# Nanobody variants against phosphoribosyl-ATP diphosphatase

Target, phosphoribosyl-ATP diphosphatase: MSYQKDVEKFMLAGEQSITTTPELKNDQSQLYMNLITEEYKETLSAFKDNDMIEVADGLADMVWVIMGMCNSCGIDFDSVWKEVKESNMSKFVDGKSIKNAHGKIMKPDTYFKPNIKKALGLE

Starting nanobody, numbered sequentially rather than by an antibody scheme: EVQLVESGGGLVQPGRSLTLSCAASGSLVSNSVFGWYRQAPGKQRELVAAIGPRASAYADSVKGRFTISRDNAKNSIYLQMNSLRPEDTALYYCARLKPRPRGETYWGQGTQVTVSS

Backbone model:
Amino acid sequence: MSYQKDVEKFMLAGEQSITTTPELKNDQSQLYMNLITEEYKETLSAFKDNDMIEVADGLADMVWVIMGMCNSCGIDFDSVWKEVKESNMSKFVDGKSIKNAHGKIMKPDTYFKPNIKKALGLE
Amino acid sequence: EVQLVESGGGLVQPGRSLTLSCAASGSLVSNSVFGWYRQAPGKQRELVAAIGPRASAYADSVKGRFTISRDNAKNSIYLQMNSLRPEDTALYYCARLKPRPRGETYWGQGTQVTVSS
Repeated sequence: MSYQKDVEKFMLAGEQSITTTPELKNDQSQLYMNLITEEYKETLSAFKDNDMIEVADGLADMVWVIMGMCNSCGIDFDSVWKEVKESNMSKFVDGKSIKNAHGKIMKPDTYFKPNIKKALGLE
Repeated sequence: EVQLVESGGGLVQPGRSLTLSCAASGSLVSNSVFGWYRQAPGKQRELVAAIGPRASAYADSVKGRFTISRDNAKNSIYLQMNSLRPEDTALYYCARLKPRPRGETYWGQGTQVTVSS
């Protein structure tokens, strides 16, 4: 399943632009950045109100507008997610984390940063 | 610059099928957004179908009858038109849709489709 595909179909039907080359700042990406901010605020309010249903809805709505942001900026989300996932998983050595004296998970020698340039096709 | 050349239009009887083709140059169809538009006499140009990198969308009037597709190897976009009706009569345009809100749409010359007994 691809959330970005579902949102692209919606945006095509609504005749919103789909940006296919990385471009951070344009009128549509600014719109979606504002929508993300609003969905975050609504979800936070629902959380403070102990409203489980509205939190679940708000989380899904936030993901929806995050995909809209990706489509507006030429970001292939699955490619970015893969790099982030592999980087996060590189924090474990033999299935174990290394923690400091305060319990914070530390970066082992095998840790690597996510290669976002590669994910965006900028390499 | 992008150049688009449509073909496949013609005169057909109601209920028949046609396939429109659009050959693109200067833009890869796999990485761009393309659309088919149509304009009937005395009417404004309207979107018929659009295809992006991940999905396609259709005007309500053609859903279930028309299919947009692309062939990356031939750098071409197609519109399969089934169950044609007289109201589908129009000049059909292929377009490379603007790649961002302030970008530029490039248009083909159009190919005529006439559905008549």

All structures and binding changes reported here were computed, not measured.

## CDR1 and target Ile18

Round 1 evaluated V33K, at a CDR1 valine that rested against target Ile18. This binder was predicted to bind more weakly than the starting design, which remained the current lead. No reliable pose emerged, but a long, charged lysine probably suited that hydrophobic contact poorly.

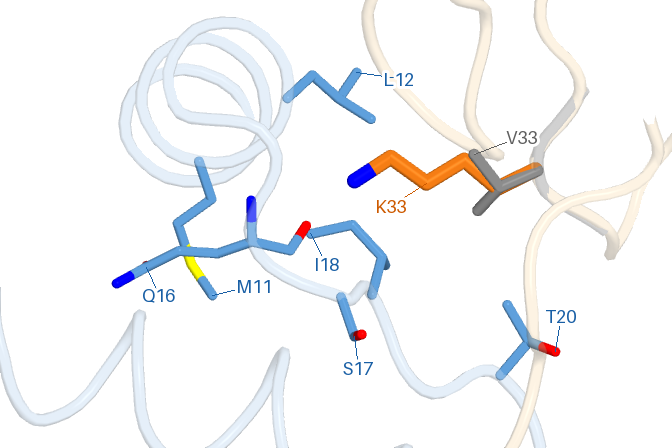
V33K overlaid on the earlier pose near target Leu12, Ile18 and Thr20, with the old side chain gray, the new one orange and target residues blue. Throughout, dashed lines are the polar contacts of just the one model drawn; the text counts only contacts that most of the models share.

Round 2 replaced the same valine with an aromatic residue, V33F. For this variant, binding was expected to be weaker than the current lead's. Its placement was uncertain, although the ring may have been too bulky for the space beside target Ile18.

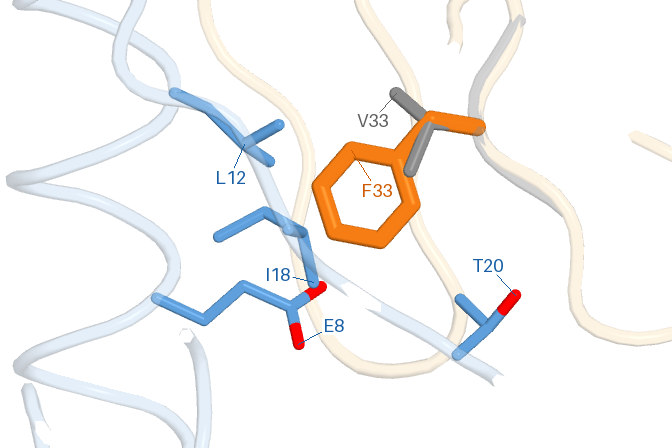
V33F overlaid on the earlier pose near target Ile18 and Thr20.

## CDR3 and the target loop around Glu23

Round 3 made R100N, at a CDR3 arginine that lay against target Glu23 and formed a salt bridge with it. After this substitution, predicted affinity was much higher, and the variant became the current lead. Asn100 touched target Thr19 and Glu23 and hydrogen-bonded to the latter, while binder Asn31 lost a backbone hydrogen bond to target Thr20. A compact polar residue apparently fitted this loop well enough to outweigh the lost charge pair.

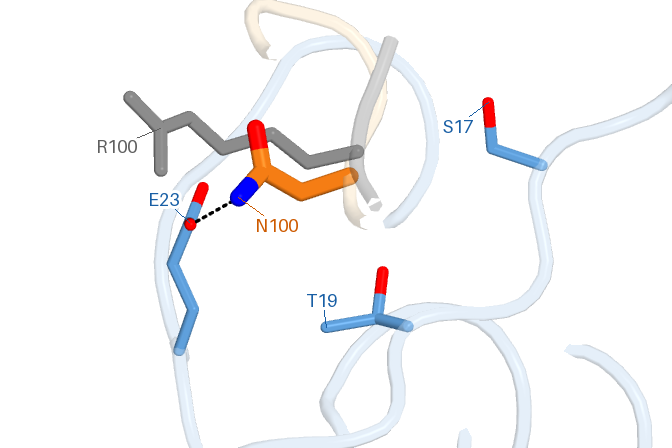
R100N beside target Ser17, Thr19 and Glu23.

Round 4 shortened that asparagine, with its hold on target Thr19 and Glu23, through N100S. The variant was predicted to keep roughly the affinity of the current lead, and Asn100 stayed. Serine only grazed target Ser17, Thr19 and Glu23, and binder Arg102 lost its salt bridge to target Asp27. This suggested that removing arginine had mattered more than asparagine's particular contacts.

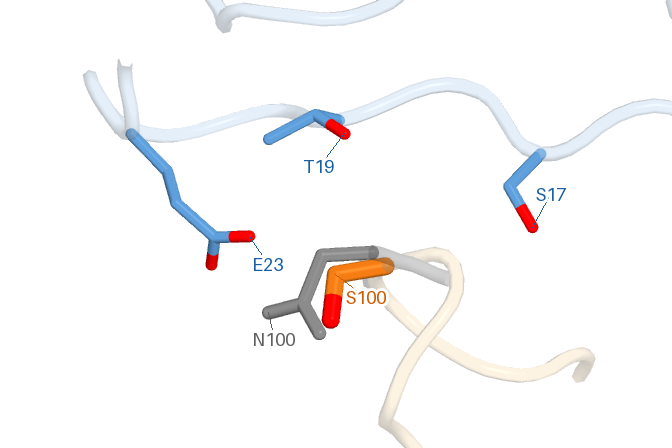
N100S beside target Ser17, Thr19 and Glu23.

Round 5 introduced K98P, where the binder's lysine made only light contact with target Ser17 and Ile18. With proline, the modelled complex seemed more loosely bound, so Lys98 was kept. Pro98 still brushed target Ile18. The contacts explained little, though proline may have restricted the shape of CDR3.

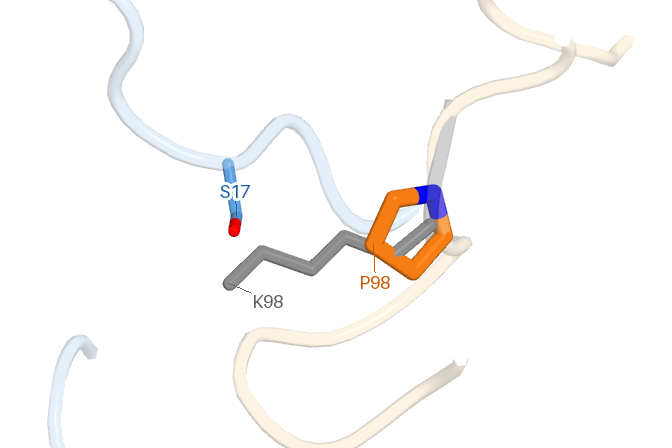
K98P near target Ser17.

## CDR2 and CDR1 at the target helix and loop

Round 6 evaluated S56T, at a CDR2 serine just within reach of target Lys9 and Leu12. This binder was predicted to bind about as strongly as the current lead and was not adopted. Threonine made the same marginal contacts, so its extra methyl group probably had little to engage.

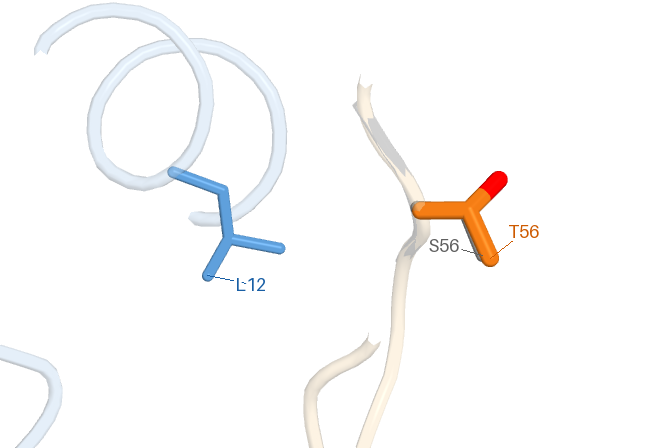
S56T near target Leu12.

Round 7 reversed a charge with R54E. The binder's arginine lay along target Gln4, Lys5 and Glu8, with a backbone hydrogen bond to Glu8 and salt bridges to Glu8 and Asp76. For this variant, binding was expected to be far weaker than the current lead's. No dependable pose was found, but glutamate would presumably be repelled by both acidic partners.

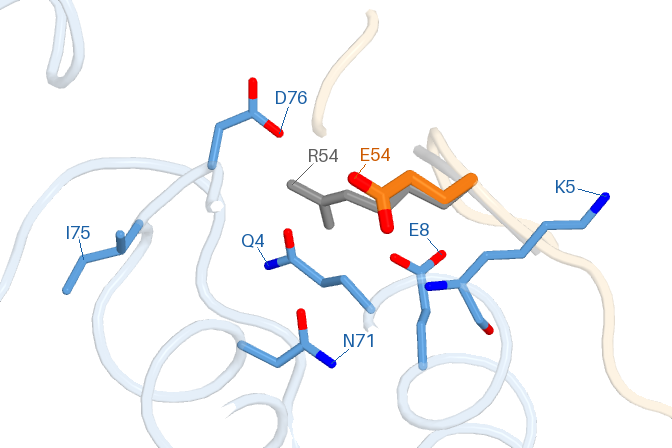
R54E overlaid on the earlier pose near target Gln4, Lys5, Glu8 and Asp76.

Round 8 made P53K, at a CDR2 proline seated against target Thr20. After the substitution, computed affinity was much lower. The variant could not be placed with confidence. Lysine may have been too long for the site, or the turn next to binder Arg54 may have needed proline's rigidity.

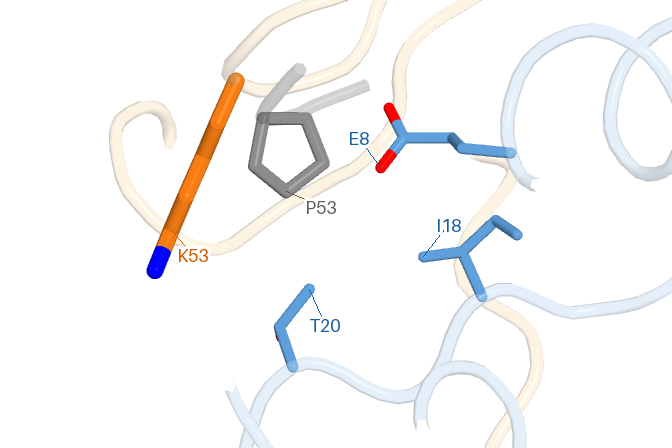
P53K overlaid on the earlier pose near target Glu8, Ile18 and Thr20.

Round 9 tried V33I, adding one carbon to the binder's valine beside target Ile18. The variant was predicted to lose affinity, leaving R100N the only substitution carried forward so far. Ile33 kept the contact with target Ile18 and also reached Thr20, which may have reflected crowding rather than a better fit.

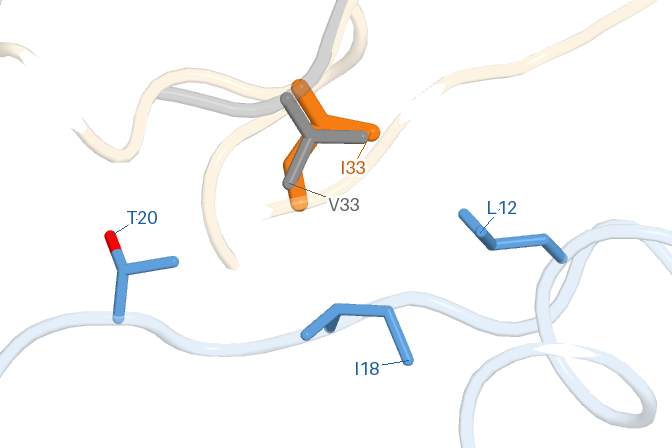
V33I beside target Leu12, Ile18 and Thr20.

## CDR3 and CDR2 around target Glu23 and Glu8

Round 10 introduced P101L, at a CDR3 proline that contacted target Ser17, Asn26 and Gln28. With leucine, the modelled complex seemed more tightly bound, and R100N+P101L became the current lead. Leu101 touched target Asn26 and made a backbone hydrogen bond to Glu23. Binder Asn100 switched its hydrogen bond from target Glu23 to Thr21, and binder Arg102 lost its salt bridge to target Asp27. Proline lacks a backbone NH, so supplying one plausibly accounted for the gain.

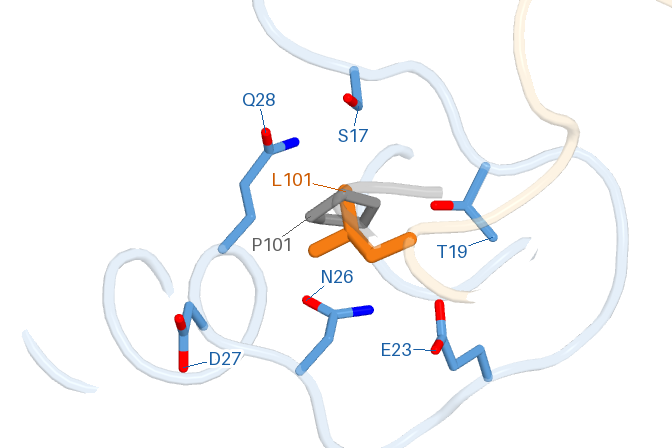
P101L among target Ser17, Glu23, Asn26 and Gln28.

Round 11 evaluated R54Q, a neutral replacement for the arginine that paired with target Glu8 and Asp76. This binder was predicted to bind far more weakly than the current lead, and its pose was unreliable. Since a neutral residue also fared badly, the trouble with glutamate had probably gone beyond repulsion to the loss of arginine's charge and reach.

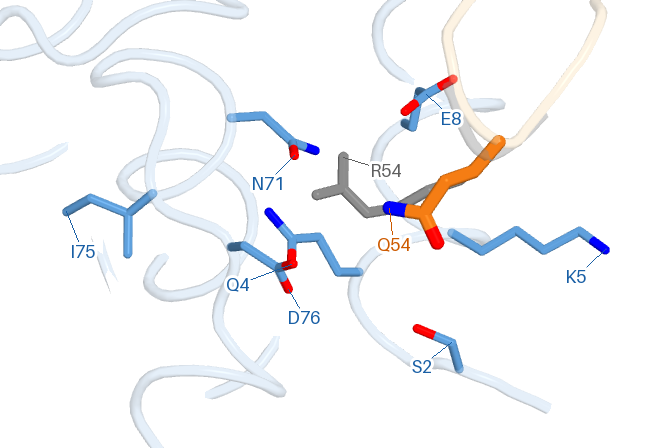
R54Q near target Gln4, Lys5, Glu8 and Asp76.

Round 12 restored arginine with N100R, where the binder's asparagine hydrogen-bonded to target Thr21 and touched Glu23. For this variant, binding was expected to be much weaker than the current lead's. Arg100 regained the salt bridge to target Glu23 but lacked the Thr21 bond. Binder Asn31 recovered its backbone bond to target Thr20, and binder Leu101 reached target Gln28. These additions apparently could not offset a poorly fitting long side chain.

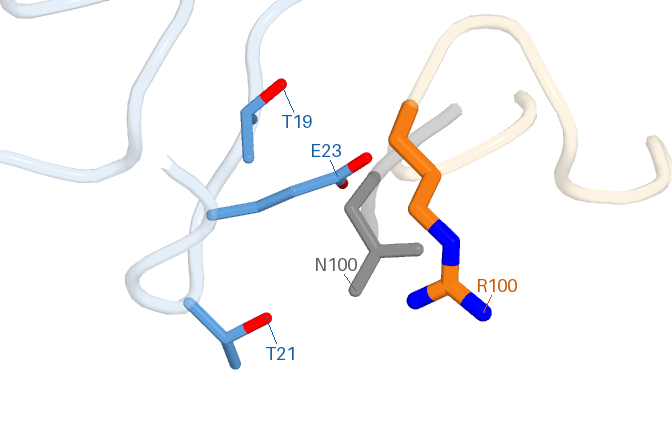
N100R beside target Thr19, Thr21 and Glu23.

Round 13 made A55V, at a CDR2 alanine that sat against target Glu8 and Lys9 with a backbone hydrogen bond to Glu8. After this substitution, predicted affinity was far lower. Val55 kept those contacts and added target Lys5, while binder Pro53 gained target Glu8 and Ile18, and binder Leu101 gained target Asp27. However, binder Pro99, Asn100 and Leu101 lost their hydrogen bonds to target Thr20, Thr21 and Glu23, respectively. Extra bulk against the helix likely shifted the nanobody and pulled CDR3 out of alignment.

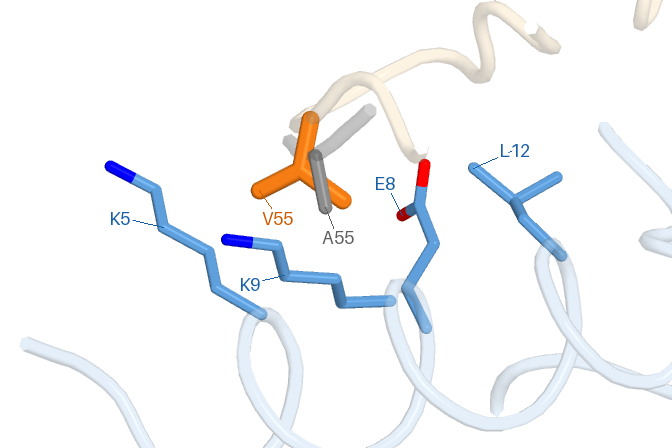
A55V against target Lys5, Glu8, Lys9 and Leu12.

Round 14 tried R102S, at a CDR3 arginine that by then leaned on target Glu23 and formed a salt bridge with it. The variant was predicted to gain affinity, making R100N+P101L+R102S the current lead. Ser102 engaged the same glutamate through both a backbone and a side-chain hydrogen bond. A short hydroxyl side chain may have held it at less cost in flexibility than arginine did.

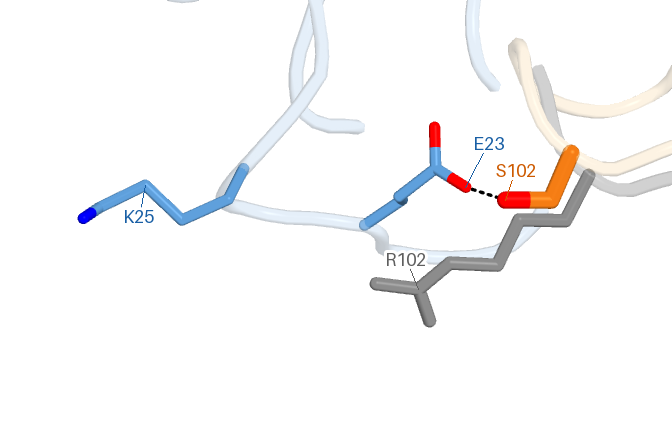
R102S near target Glu23 and Lys25.

Round 15 repeated N100R in this new background, where the binder's asparagine touched target Thr19 and Glu23 and hydrogen-bonded to the Thr21 backbone. With arginine, the modelled complex seemed much more loosely bound. Arg100 merely rested on target Glu23, without a salt bridge, again suggesting that this position favored a short residue.

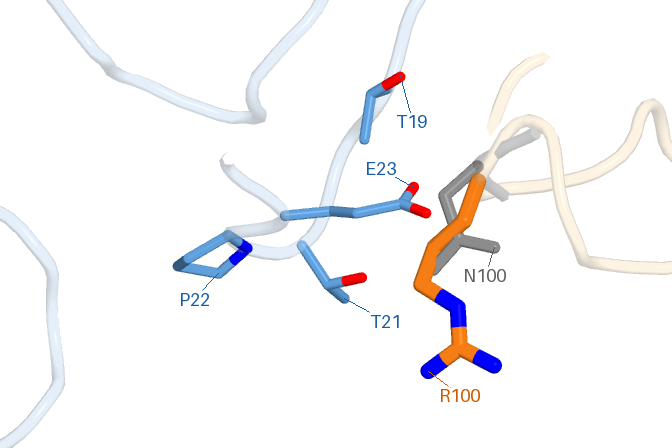
N100R beside target Thr19, Thr21, Pro22 and Glu23.

Round 16 evaluated L101H, at the leucine that contacted target Ser17, Asn26 and Gln28 and made a backbone hydrogen bond to Glu23. This binder was predicted to bind about as strongly as the current lead, which kept Leu101. Histidine retained the backbone bond and the contact with target Asn26, although binder Ser102 lost a hydrogen bond to target Glu23. The tie between such different residues suggested that the backbone mattered more here than the side chain.

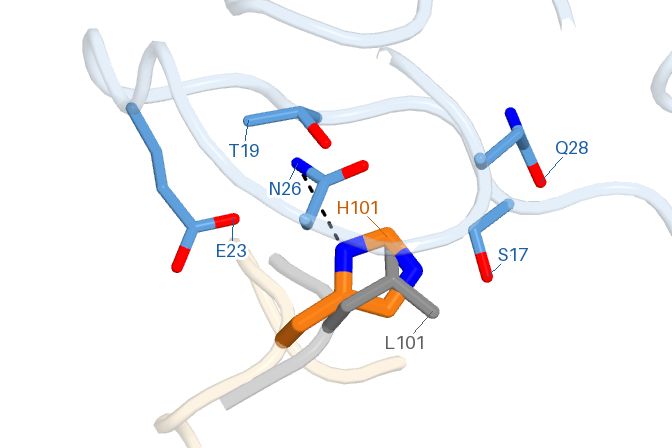
L101H among target Ser17, Glu23, Asn26 and Gln28.

## CDR2 and CDR1 near target Leu12 and Ile18

Round 17 introduced I51E, at a CDR2 isoleucine that scarcely reached target Leu12. For this variant, binding was expected to be weaker than the current lead's. Glu51 was equally peripheral, so the contacts offered no explanation. A charge may have disturbed the nanobody's own packing beneath CDR2.

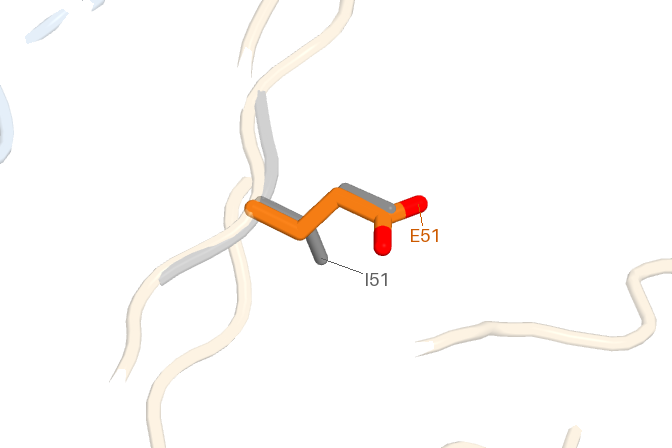
I51E, with no target residue close enough to be drawn.

Round 18 returned to V33I, with the binder's valine still against target Ile18. After the substitution, computed affinity was much lower. Ile33 again touched target Ile18 and Thr20, and this time binder Ser102 lost a hydrogen bond to target Glu23. The revised CDR3 may have left less tolerance for extra bulk in CDR1.

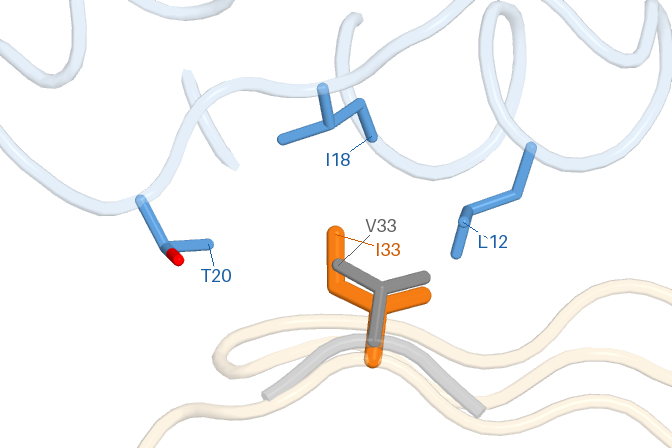
V33I beside target Leu12, Ile18 and Thr20.

Round 19 tried V33N, placing a polar residue at the same contact with target Ile18. The variant was predicted to lose a great deal of affinity. Asn33 touched that isoleucine and hydrogen-bonded to its backbone, binder Tyr37 gained packing and a hydrogen bond with target Glu15, and binder Pro53 reached target Glu8. Meanwhile, binder Arg54 lost its contact with target Lys5 and its salt bridge to Asp76, and binder Pro99 lost its backbone bond with target Thr20. The new interactions seemingly came at the expense of more valuable ones.

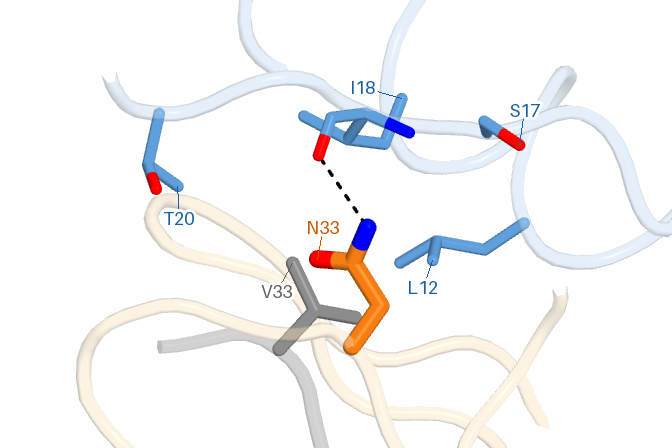
V33N beside target Leu12, Ser17, Ile18 and Thr20.

## The whole interface

The best design in the series was R100N+P101L+R102S, predicted to bind far more strongly than the start, with a confidently modelled interface.

Its sequence: EVQLVESGGGLVQPGRSLTLSCAASGSLVSNSVFGWYRQAPGKQRELVAAIGPRASAYADSVKGRFTISRDNAKNSIYLQMNSLRPEDTALYYCARLKPNLSGETYWGQGTQVTVSS

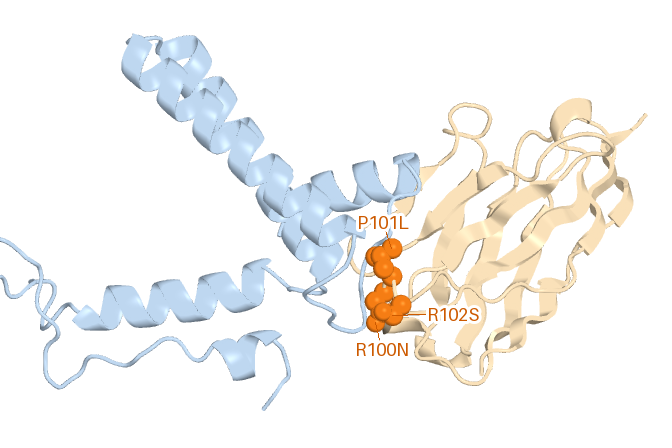
The final complex, with the target pale blue, the binder pale orange and the side chains of R100N+P101L+R102S as orange spheres.

At the target helix, the predictions favored binder Arg54, bridging target Glu8 and nearby Asp76, flanked by a rigid Pro53 and a small Ala55. Against target Ile18, they preferred the compact, hydrophobic Val33 to every replacement tried. Binder Leu47, Ala50 and Ala57 covered target Leu12, Ala13 and Glu15 between them, but were never varied.

Along the target loop from Thr19 to Glu23, the predictions favored close hydrogen bonding over arginine salt bridges. Binder Pro99, also unvaried, paired with the backbone of target Thr20 and Thr21. It was best followed by a short polar residue at 100 (asparagine or serine), a residue with a backbone NH at 101 (leucine or histidine), and serine at 102.

The binder changes to avoid, by these predictions, were added bulk at 33 or 55, polarity at 33, loss of Arg54, glutamate at 51, lysine at 53, proline at 98 and arginine at 100.